# Fitting a helical minibinder to a RusA nuclease

How can a small protein cover an exposed hydrophobic patch while accommodating the charges around it? On this target, a RusA family crossover junction endodeoxyribonuclease from Micrococcaceae, the site is largely helical, with proline, leucine and tryptophan set among lysine, arginine, glutamate and histidine.

Target sequence: MIKFFVSGNPAPQGSKNTSAQKRKGVYTGKVNVYESSKALKPWRELVTWHARRHKQATPLDGPLVLTVEFFLLKPATTKYPEYPIGTPDTDKLLRAIGDALTQAGLVADDARFVDVHASKRWAIDRPGARIQIGEIGEGP

Starting binder, 66 residues long: DEEDLDDAELRQLFRAMARAARDFIREDPDVEEILEFVREIFPRNNPRYRRLYRELERIVRRLARQ

The binder's first helix runs past target Pro42, Leu46, Trp49 and His50, while its second meets target Trp49, Arg52 and Arg53. All structures and outcomes here are predictions from a model, and none has been checked by experiment.

Each mutant is made from, and compared with, the best design so far, called the incumbent. Changes are always in the binder, and target residues are labelled as such.

## Along the first helix

Mutant 1 has asparagine in place of Gln12 and phenylalanine in place of Leu13. Predicted affinity falls. In the incumbent, Gln12 rests against target Pro42, and Leu13 against target Glu45 and Leu46. The mutant cannot be placed reliably, so its contacts are unknown. The shorter amide may lose reach, or the rigid ring may fit less well than leucine.

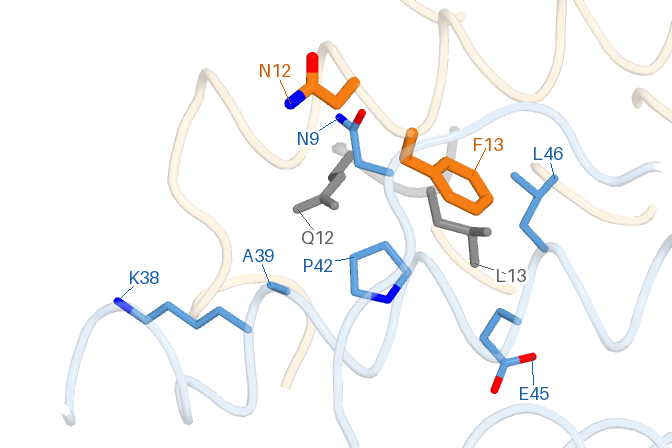
Phe13 and Asn12 near target Pro42, Glu45 and Leu46, with old side chains gray, new ones orange and target residues blue. Each close-up shows one of several predicted models, with close polar atoms joined by dashes; the description keeps to bonds found in a majority of the models.

With glutamate in place of Gln12 and tryptophan in place of Phe24, mutant 2 is computed to be unfavorable. Phe24 lies against target Trp49, His50 and Arg53, natural partners for an aromatic ring. No dependable arrangement emerges for the mutant, but a larger ring could crowd them, and Glu12 would bring a charge toward nonpolar target Pro42.

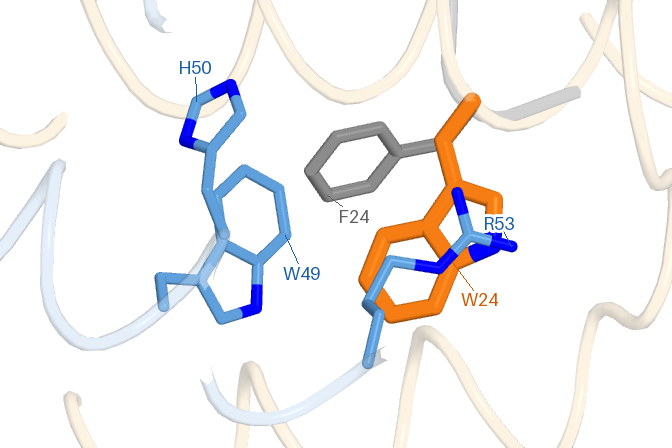
Tryptophan in place of Phe24, overlaid on the incumbent's pose beside target Trp49, His50 and Arg53.

Mutant 3 puts lysine in place of both Asp1 and Asp4, and leucine in place of Ala20. Computed binding goes down. Asp1 has no steady partner, Asp4 makes a backbone hydrogen bond with target Lys41, and Ala20 touches target Trp49. Repulsion between lysines and crowding by leucine are both plausible, though the new pose is uncertain.

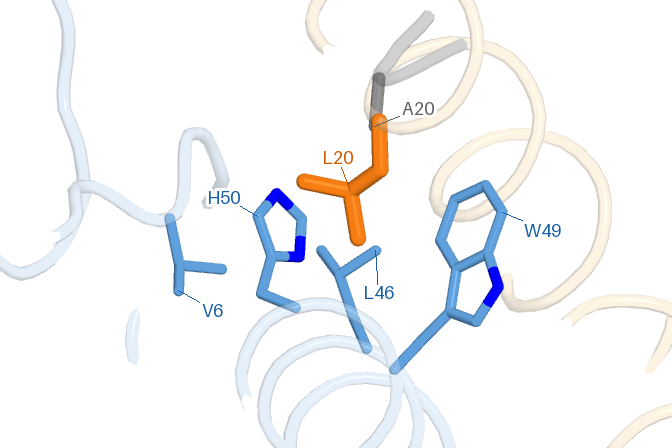
Leucine in place of Ala20, overlaid on the incumbent's pose near target Leu46, Trp49 and His50.

Mutant 4 combines histidine in place of Gln12, phenylalanine in place of Leu13 and leucine in place of Glu40. The modelled interaction gets weaker, and the complex is poorly defined. Besides altering the side chains facing target Pro42 and Leu46, the mutant removes the carboxylate that forms a salt bridge with target Arg52. Any of these changes could contribute.

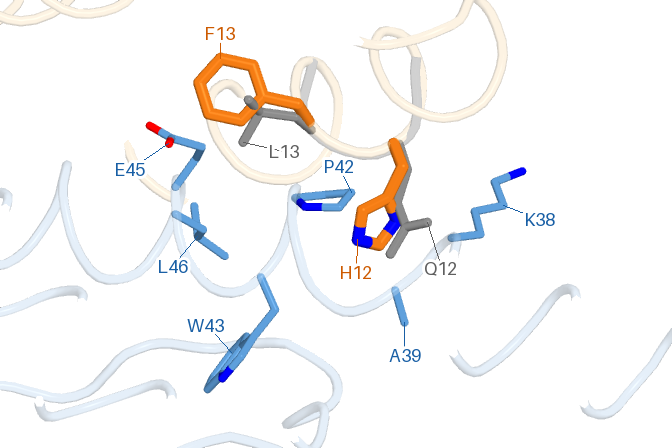
Phe13 and His12, superimposed on the incumbent's pose near target Pro42, Glu45 and Leu46.

For mutant 5, with tyrosine in place of both Asp1 and Glu9 and phenylalanine in place of Ala21, predicted affinity falls sharply. Of the original residues, only Glu9 steadily touches the target, at Lys41 and Pro42. Losing acids near a basic surface may matter, as may added bulk within the binder, but there is no trustworthy pose to check.

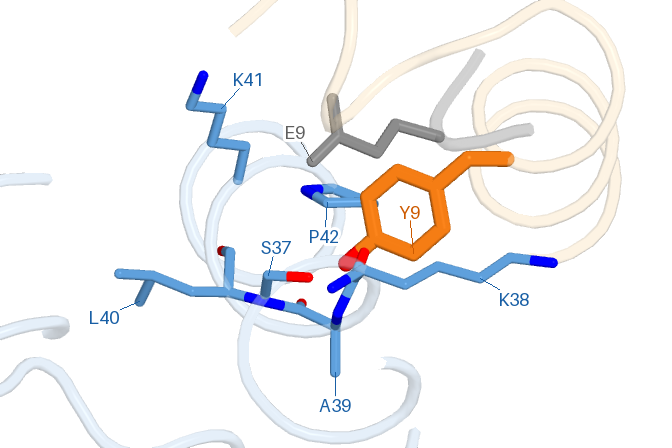
Tyrosine in place of Glu9, overlaid on the incumbent's pose near target Lys38, Lys41 and Pro42.

Mutant 6 carries proline in place of Glu2, tyrosine in place of Glu9 and tryptophan in place of Ala20. The combination is computed to be unfavorable, and its placement is unresolved. Glu2 has no regular contact to lose. The other changes introduce large rings, which may not fit beside target Pro42 and Trp49.

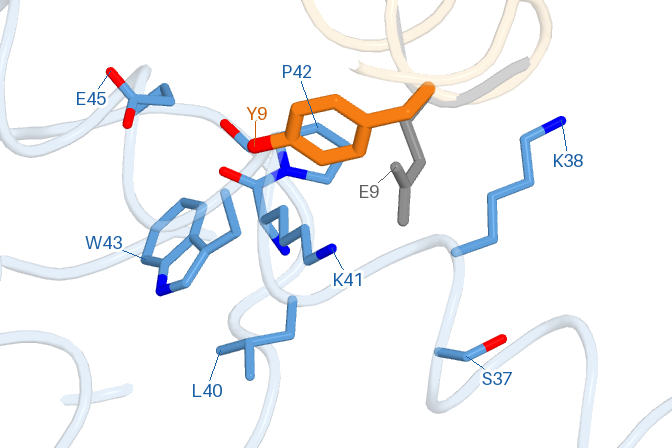
Tyr9, superimposed on the incumbent's pose near target Lys41, Pro42 and Glu45.

Mutant 7 has glutamate in place of Asp1, proline in place of Ala20 and arginine in place of Glu27. Computed binding goes down steeply. Without a reliable pose, chemistry offers the only clues. Proline lacks a backbone amide hydrogen and may distort the helix beside target Trp49. Arg27 may be repelled by target Arg53, which Glu27 just grazes.

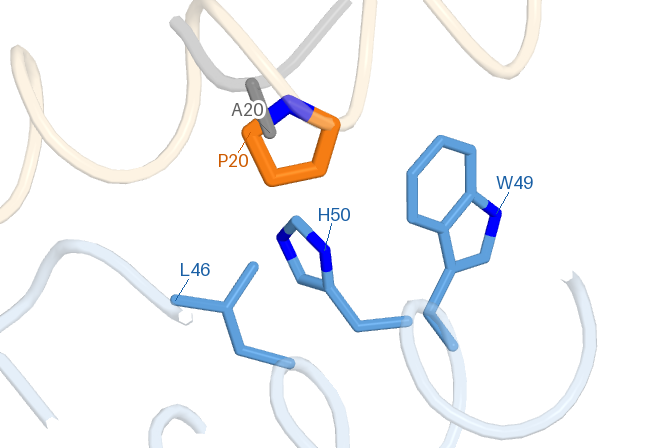
Proline in place of Ala20, with target Leu46, Trp49 and His50.

## The second helix and target Arg52

In mutant 8, glutamate in place of Ala16, phenylalanine in place of Ala20 and arginine in place of Glu40 make the modelled interaction weaker. The alanines sit against target Leu46 and Trp49, where charge or bulk may be hard to accommodate. Arg40 would face a like charge in target Arg52, the former salt-bridge partner. The new contacts remain undetermined.

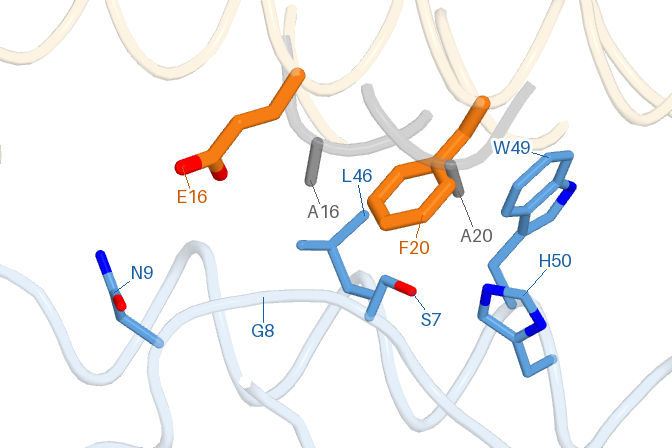
Phe20 and Glu16, with target Leu46, Trp49 and His50.

Mutant 9 puts phenylalanine in place of Glu40 and leucine in place of Ile41. Predicted affinity falls, leaving the starting design as the incumbent. Phenylalanine cannot keep the salt bridge to target Arg52, and leucine branches differently from the isoleucine against target Trp49. The pose is too uncertain to show which matters.

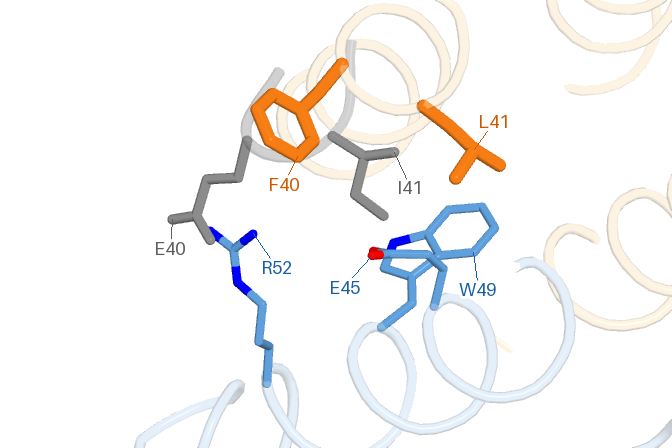
Leu41 and Phe40, with target Glu45, Trp49 and Arg52.

Mutant 10 has methionine in place of Phe37, glutamine in place of Ile41 and glycine in place of the binder's Arg44. Predicted affinity rises sharply, and this becomes the incumbent. Whereas Phe37 lies against target Arg52 and Arg53, flexible Met37 meets target Trp49 and Arg53. Gln41 keeps isoleucine's contact with target Trp49, adds target Thr48, and hydrogen-bonds to the backbone and side chain of target Glu45.

Elsewhere, Ile34 reaches target Trp49 and Phe42 reaches target Glu45, while Glu9 leaves target Lys41. Fuller coverage of the tryptophan and the new hydrogen bonds may explain the gain. Gly44, like the arginine it replaces, has no steady partner, but could help through charge or loop geometry.

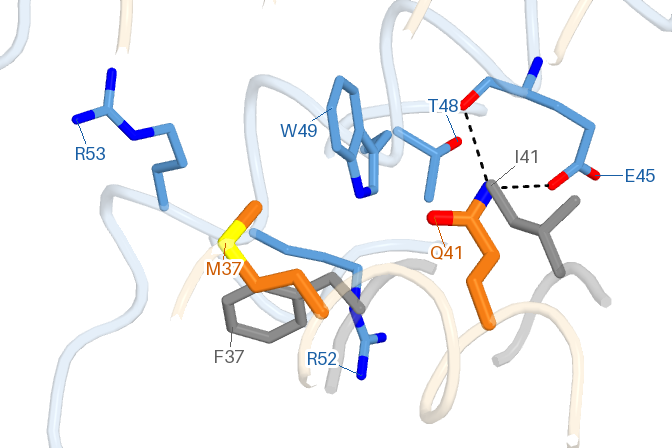
Gln41 and Met37, with target Glu45, Thr48, Trp49, Arg52 and Arg53.

## Around target Trp49 and His50

Mutant 11 carries aspartate in place of Glu9, isoleucine in place of Leu13 and glutamate in place of Phe24. The modelled interaction gets much weaker, with no well-defined complex. Glutamate cannot supply the ring that meets target Trp49, His50 and Arg53. The other changes, though conservative, may disturb the fit around target Pro42.

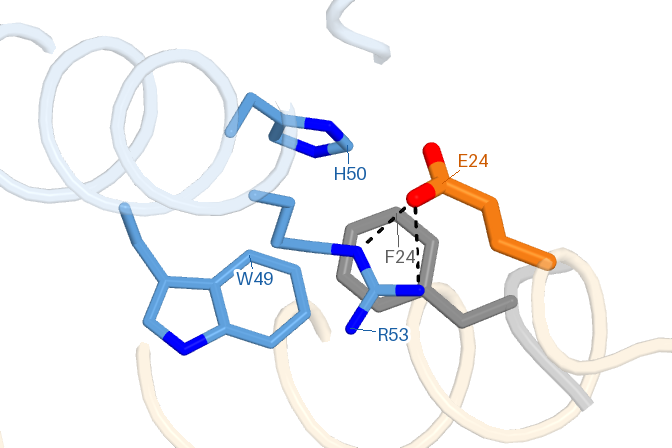
Glutamate in place of Phe24, with target Trp49, His50 and Arg53.

Mutant 12, with phenylalanine in place of Leu5 and glutamate in place of Phe24, is computed to be strongly unfavorable. The binder adopts a different pose. Position 5 leaves target Lys41 and Glu45 for target Trp49, His50 and Arg53, the former partners of Phe24, while Glu24 moves to target Lys38 and Lys41. This exchange suggests that the tryptophan patch favors a phenyl ring.

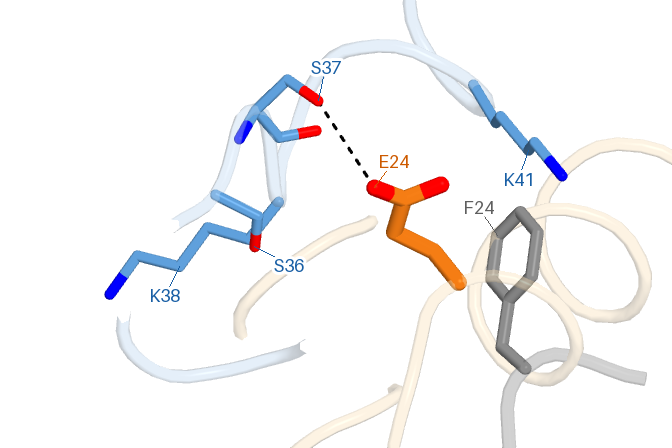
Glu24 near target Lys38 and Lys41, with the old binder overlaid on the new pose.

With serine in place of Ala20 and glutamine in place of Glu33, computed binding goes up, and mutant 13 takes over as incumbent. Ala20 only brushes target Trp49 and His50, whereas Ser20 rests against that histidine and hydrogen-bonds to it. Glu9 regains target Lys41, and Phe42 loses target Glu45. A hydroxyl that adds little bulk is a plausible cause, although position 33, without a steady contact before or after, may contribute.

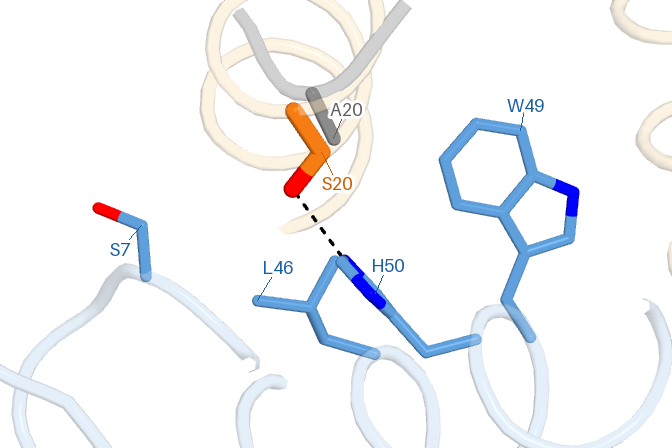
Serine in place of Ala20, with target Ser7, Leu46, Trp49 and His50.

Mutant 14 has tryptophan in place of Leu13, leucine in place of Ser20 and serine in place of Asp23. Predicted affinity falls steeply. The mutant removes the groups that hydrogen-bond to target His50 and form a salt bridge with target Arg126. Tryptophan may also overfill the space by target Pro42, Glu45 and Leu46, though no reliable pose confirms this.

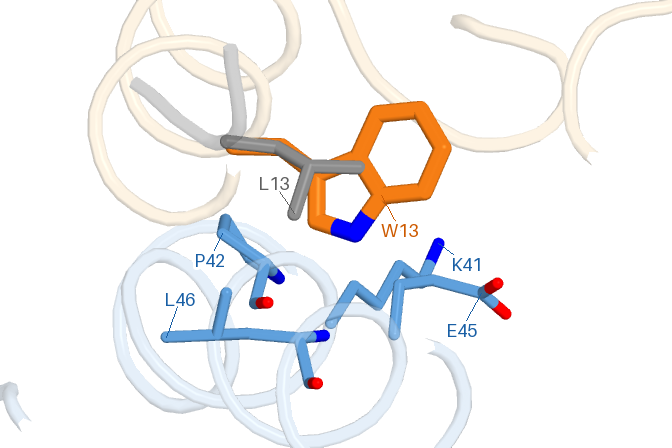
Tryptophan in place of Leu13, overlaid on the incumbent's pose near target Pro42, Glu45 and Leu46.

Mutant 15 puts leucine in place of both Ile25 and Ile34, and methionine in place of Leu56. The set is computed to be favorable and is carried forward. Position 34 touches target Trp49 before and after, while positions 25 and 56 make no steady target contact. Val38 slips away from target Trp49, and Gln41 loses its hydrogen bonds to target Glu45. These contacts do not explain the gain; better packing within the binder is one possibility.

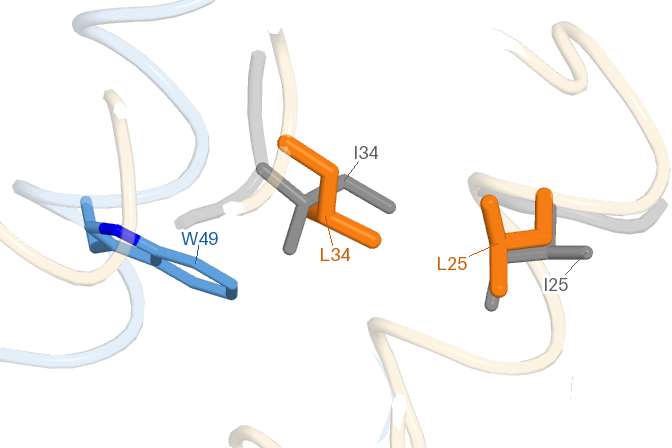
Leucine in place of Ile34 and Ile25, with target Trp49.

## The rim of the site

Mutant 16 has leucine in place of Glu9 and asparagine in place of Ser20. Computed binding goes down sharply. Leu9 keeps target Pro42 but trades target Lys41 for target Lys38. Asn20 retains the hydrogen bond to target His50 and adds one to the backbone of target Ser7. Val38 and Gln41 recover contacts, while Leu5 loses target Glu45 and Gln12 loses target Pro42. The contacts do not clearly explain so large a drop, and extra hydrogen bonds evidently guarantee nothing.

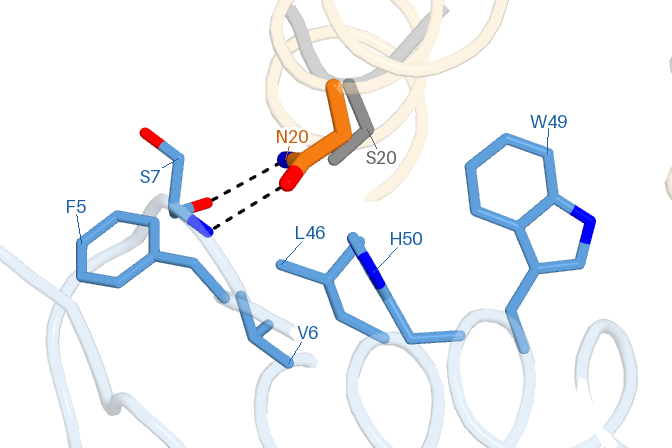
Asparagine in place of Ser20, with target Ser7, Trp49 and His50.

In mutant 17, arginine in place of Leu13, tyrosine in place of Phe24 and glutamate in place of Gln41 make the modelled interaction far weaker. Its geometry is uncertain. Arginine would bring charge against target Leu46, tyrosine would add a hydroxyl near target Trp49 and His50, and glutamate could repel target Glu45, which Gln41 only skims.

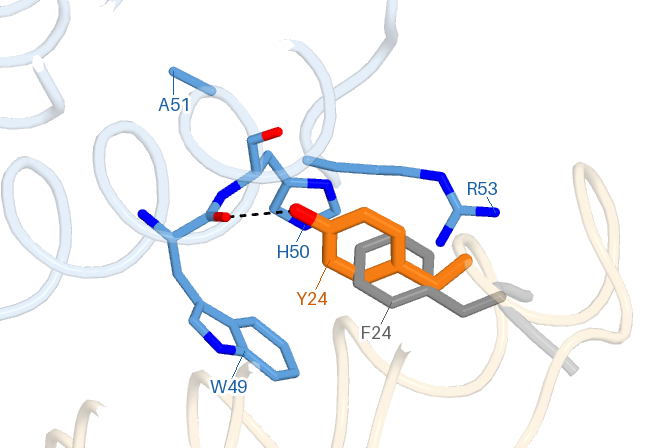
Tyrosine in place of Phe24, with target Trp49, His50 and Arg53.

Mutant 18 combines lysine in place of Ala16, proline in place of Asp23 and aspartate in place of Glu27. Predicted affinity falls a long way, and no convincing pose appears. Lysine may crowd target Leu46. Proline removes the salt bridge to target Arg126 and may bend the helix, while aspartate may be too short for the bridge Glu27 now makes with target Arg53.

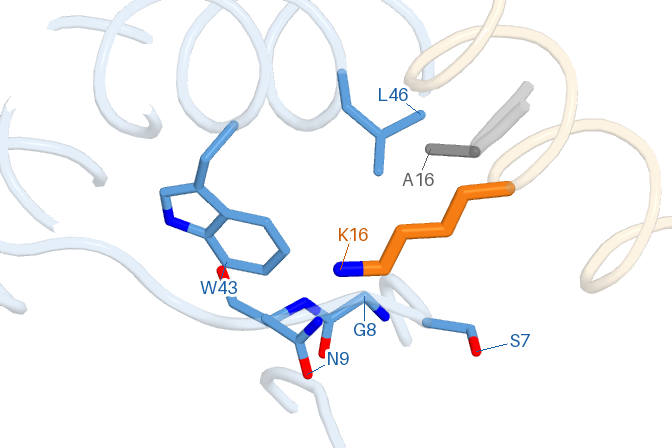
Lysine in place of Ala16, overlaid on the incumbent's pose near target Asn9, Trp43 and Leu46.

Mutant 19 has aspartate in place of Glu9, leucine in place of Met17 and lysine in place of Val38. It is computed to be highly unfavorable. Shorter side chains may loosen the contacts of position 9 with target Lys41 and Pro42, and of position 17 with target Trp49. Lysine adds charge where valine grazes that tryptophan. The mutant's own contacts cannot be assigned.

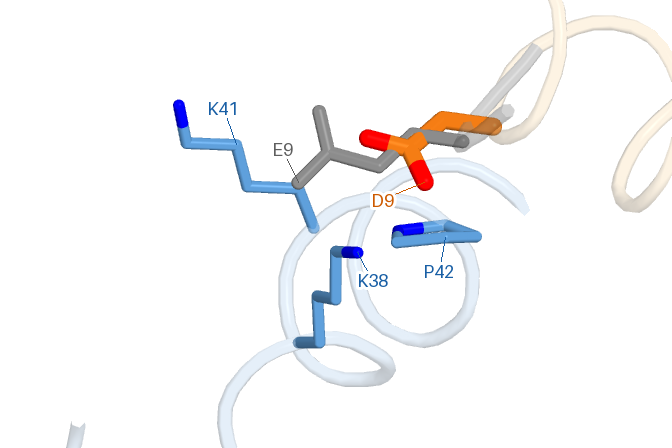
Aspartate in place of Glu9, overlaid on the incumbent's pose near target Lys38, Lys41 and Pro42.

## The interface as a whole

The best design is mutant 15, with predicted affinity far above that of the start and a confidently modelled interface. It carries Ser20, Leu25, Gln33, Leu34, Met37, Gln41, Gly44 and Met56.

Final sequence: DEEDLDDAELRQLFRAMARSARDFLREDPDVEQLLEMVREQFPGNNPRYRRLYREMERIVRRLARQ

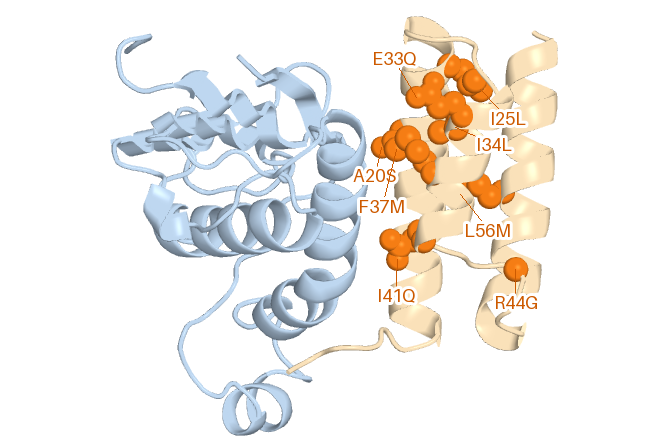
The final complex, with the target pale blue, the binder pale orange and side chains that differ from the start as orange spheres.

The predictions favor a binder that surrounds target Trp49 with nonpolar side chains: Met17, Leu34, Met37 and Phe24, whose ring also meets target His50 and Arg53. They favor a medium aliphatic residue at position 13 and a small one at 16 against target Leu46, with a small hydrogen-bonding residue at 20 beside target His50. At the rim, acidic Glu2, Asp23 and Glu27 pair with target Arg44, Arg126 and Arg53, respectively, while Leu5, Glu9 and Gln12 cover target Lys41 and Pro42.

The predictions disfavor combinations that put bulk at positions 13, 16 or 20, charge in the nonpolar center or proline in the first helix, and those that replace Glu9, Phe24 or Glu40. Because every mutant carries several changes, each preference for a single position remains an inference.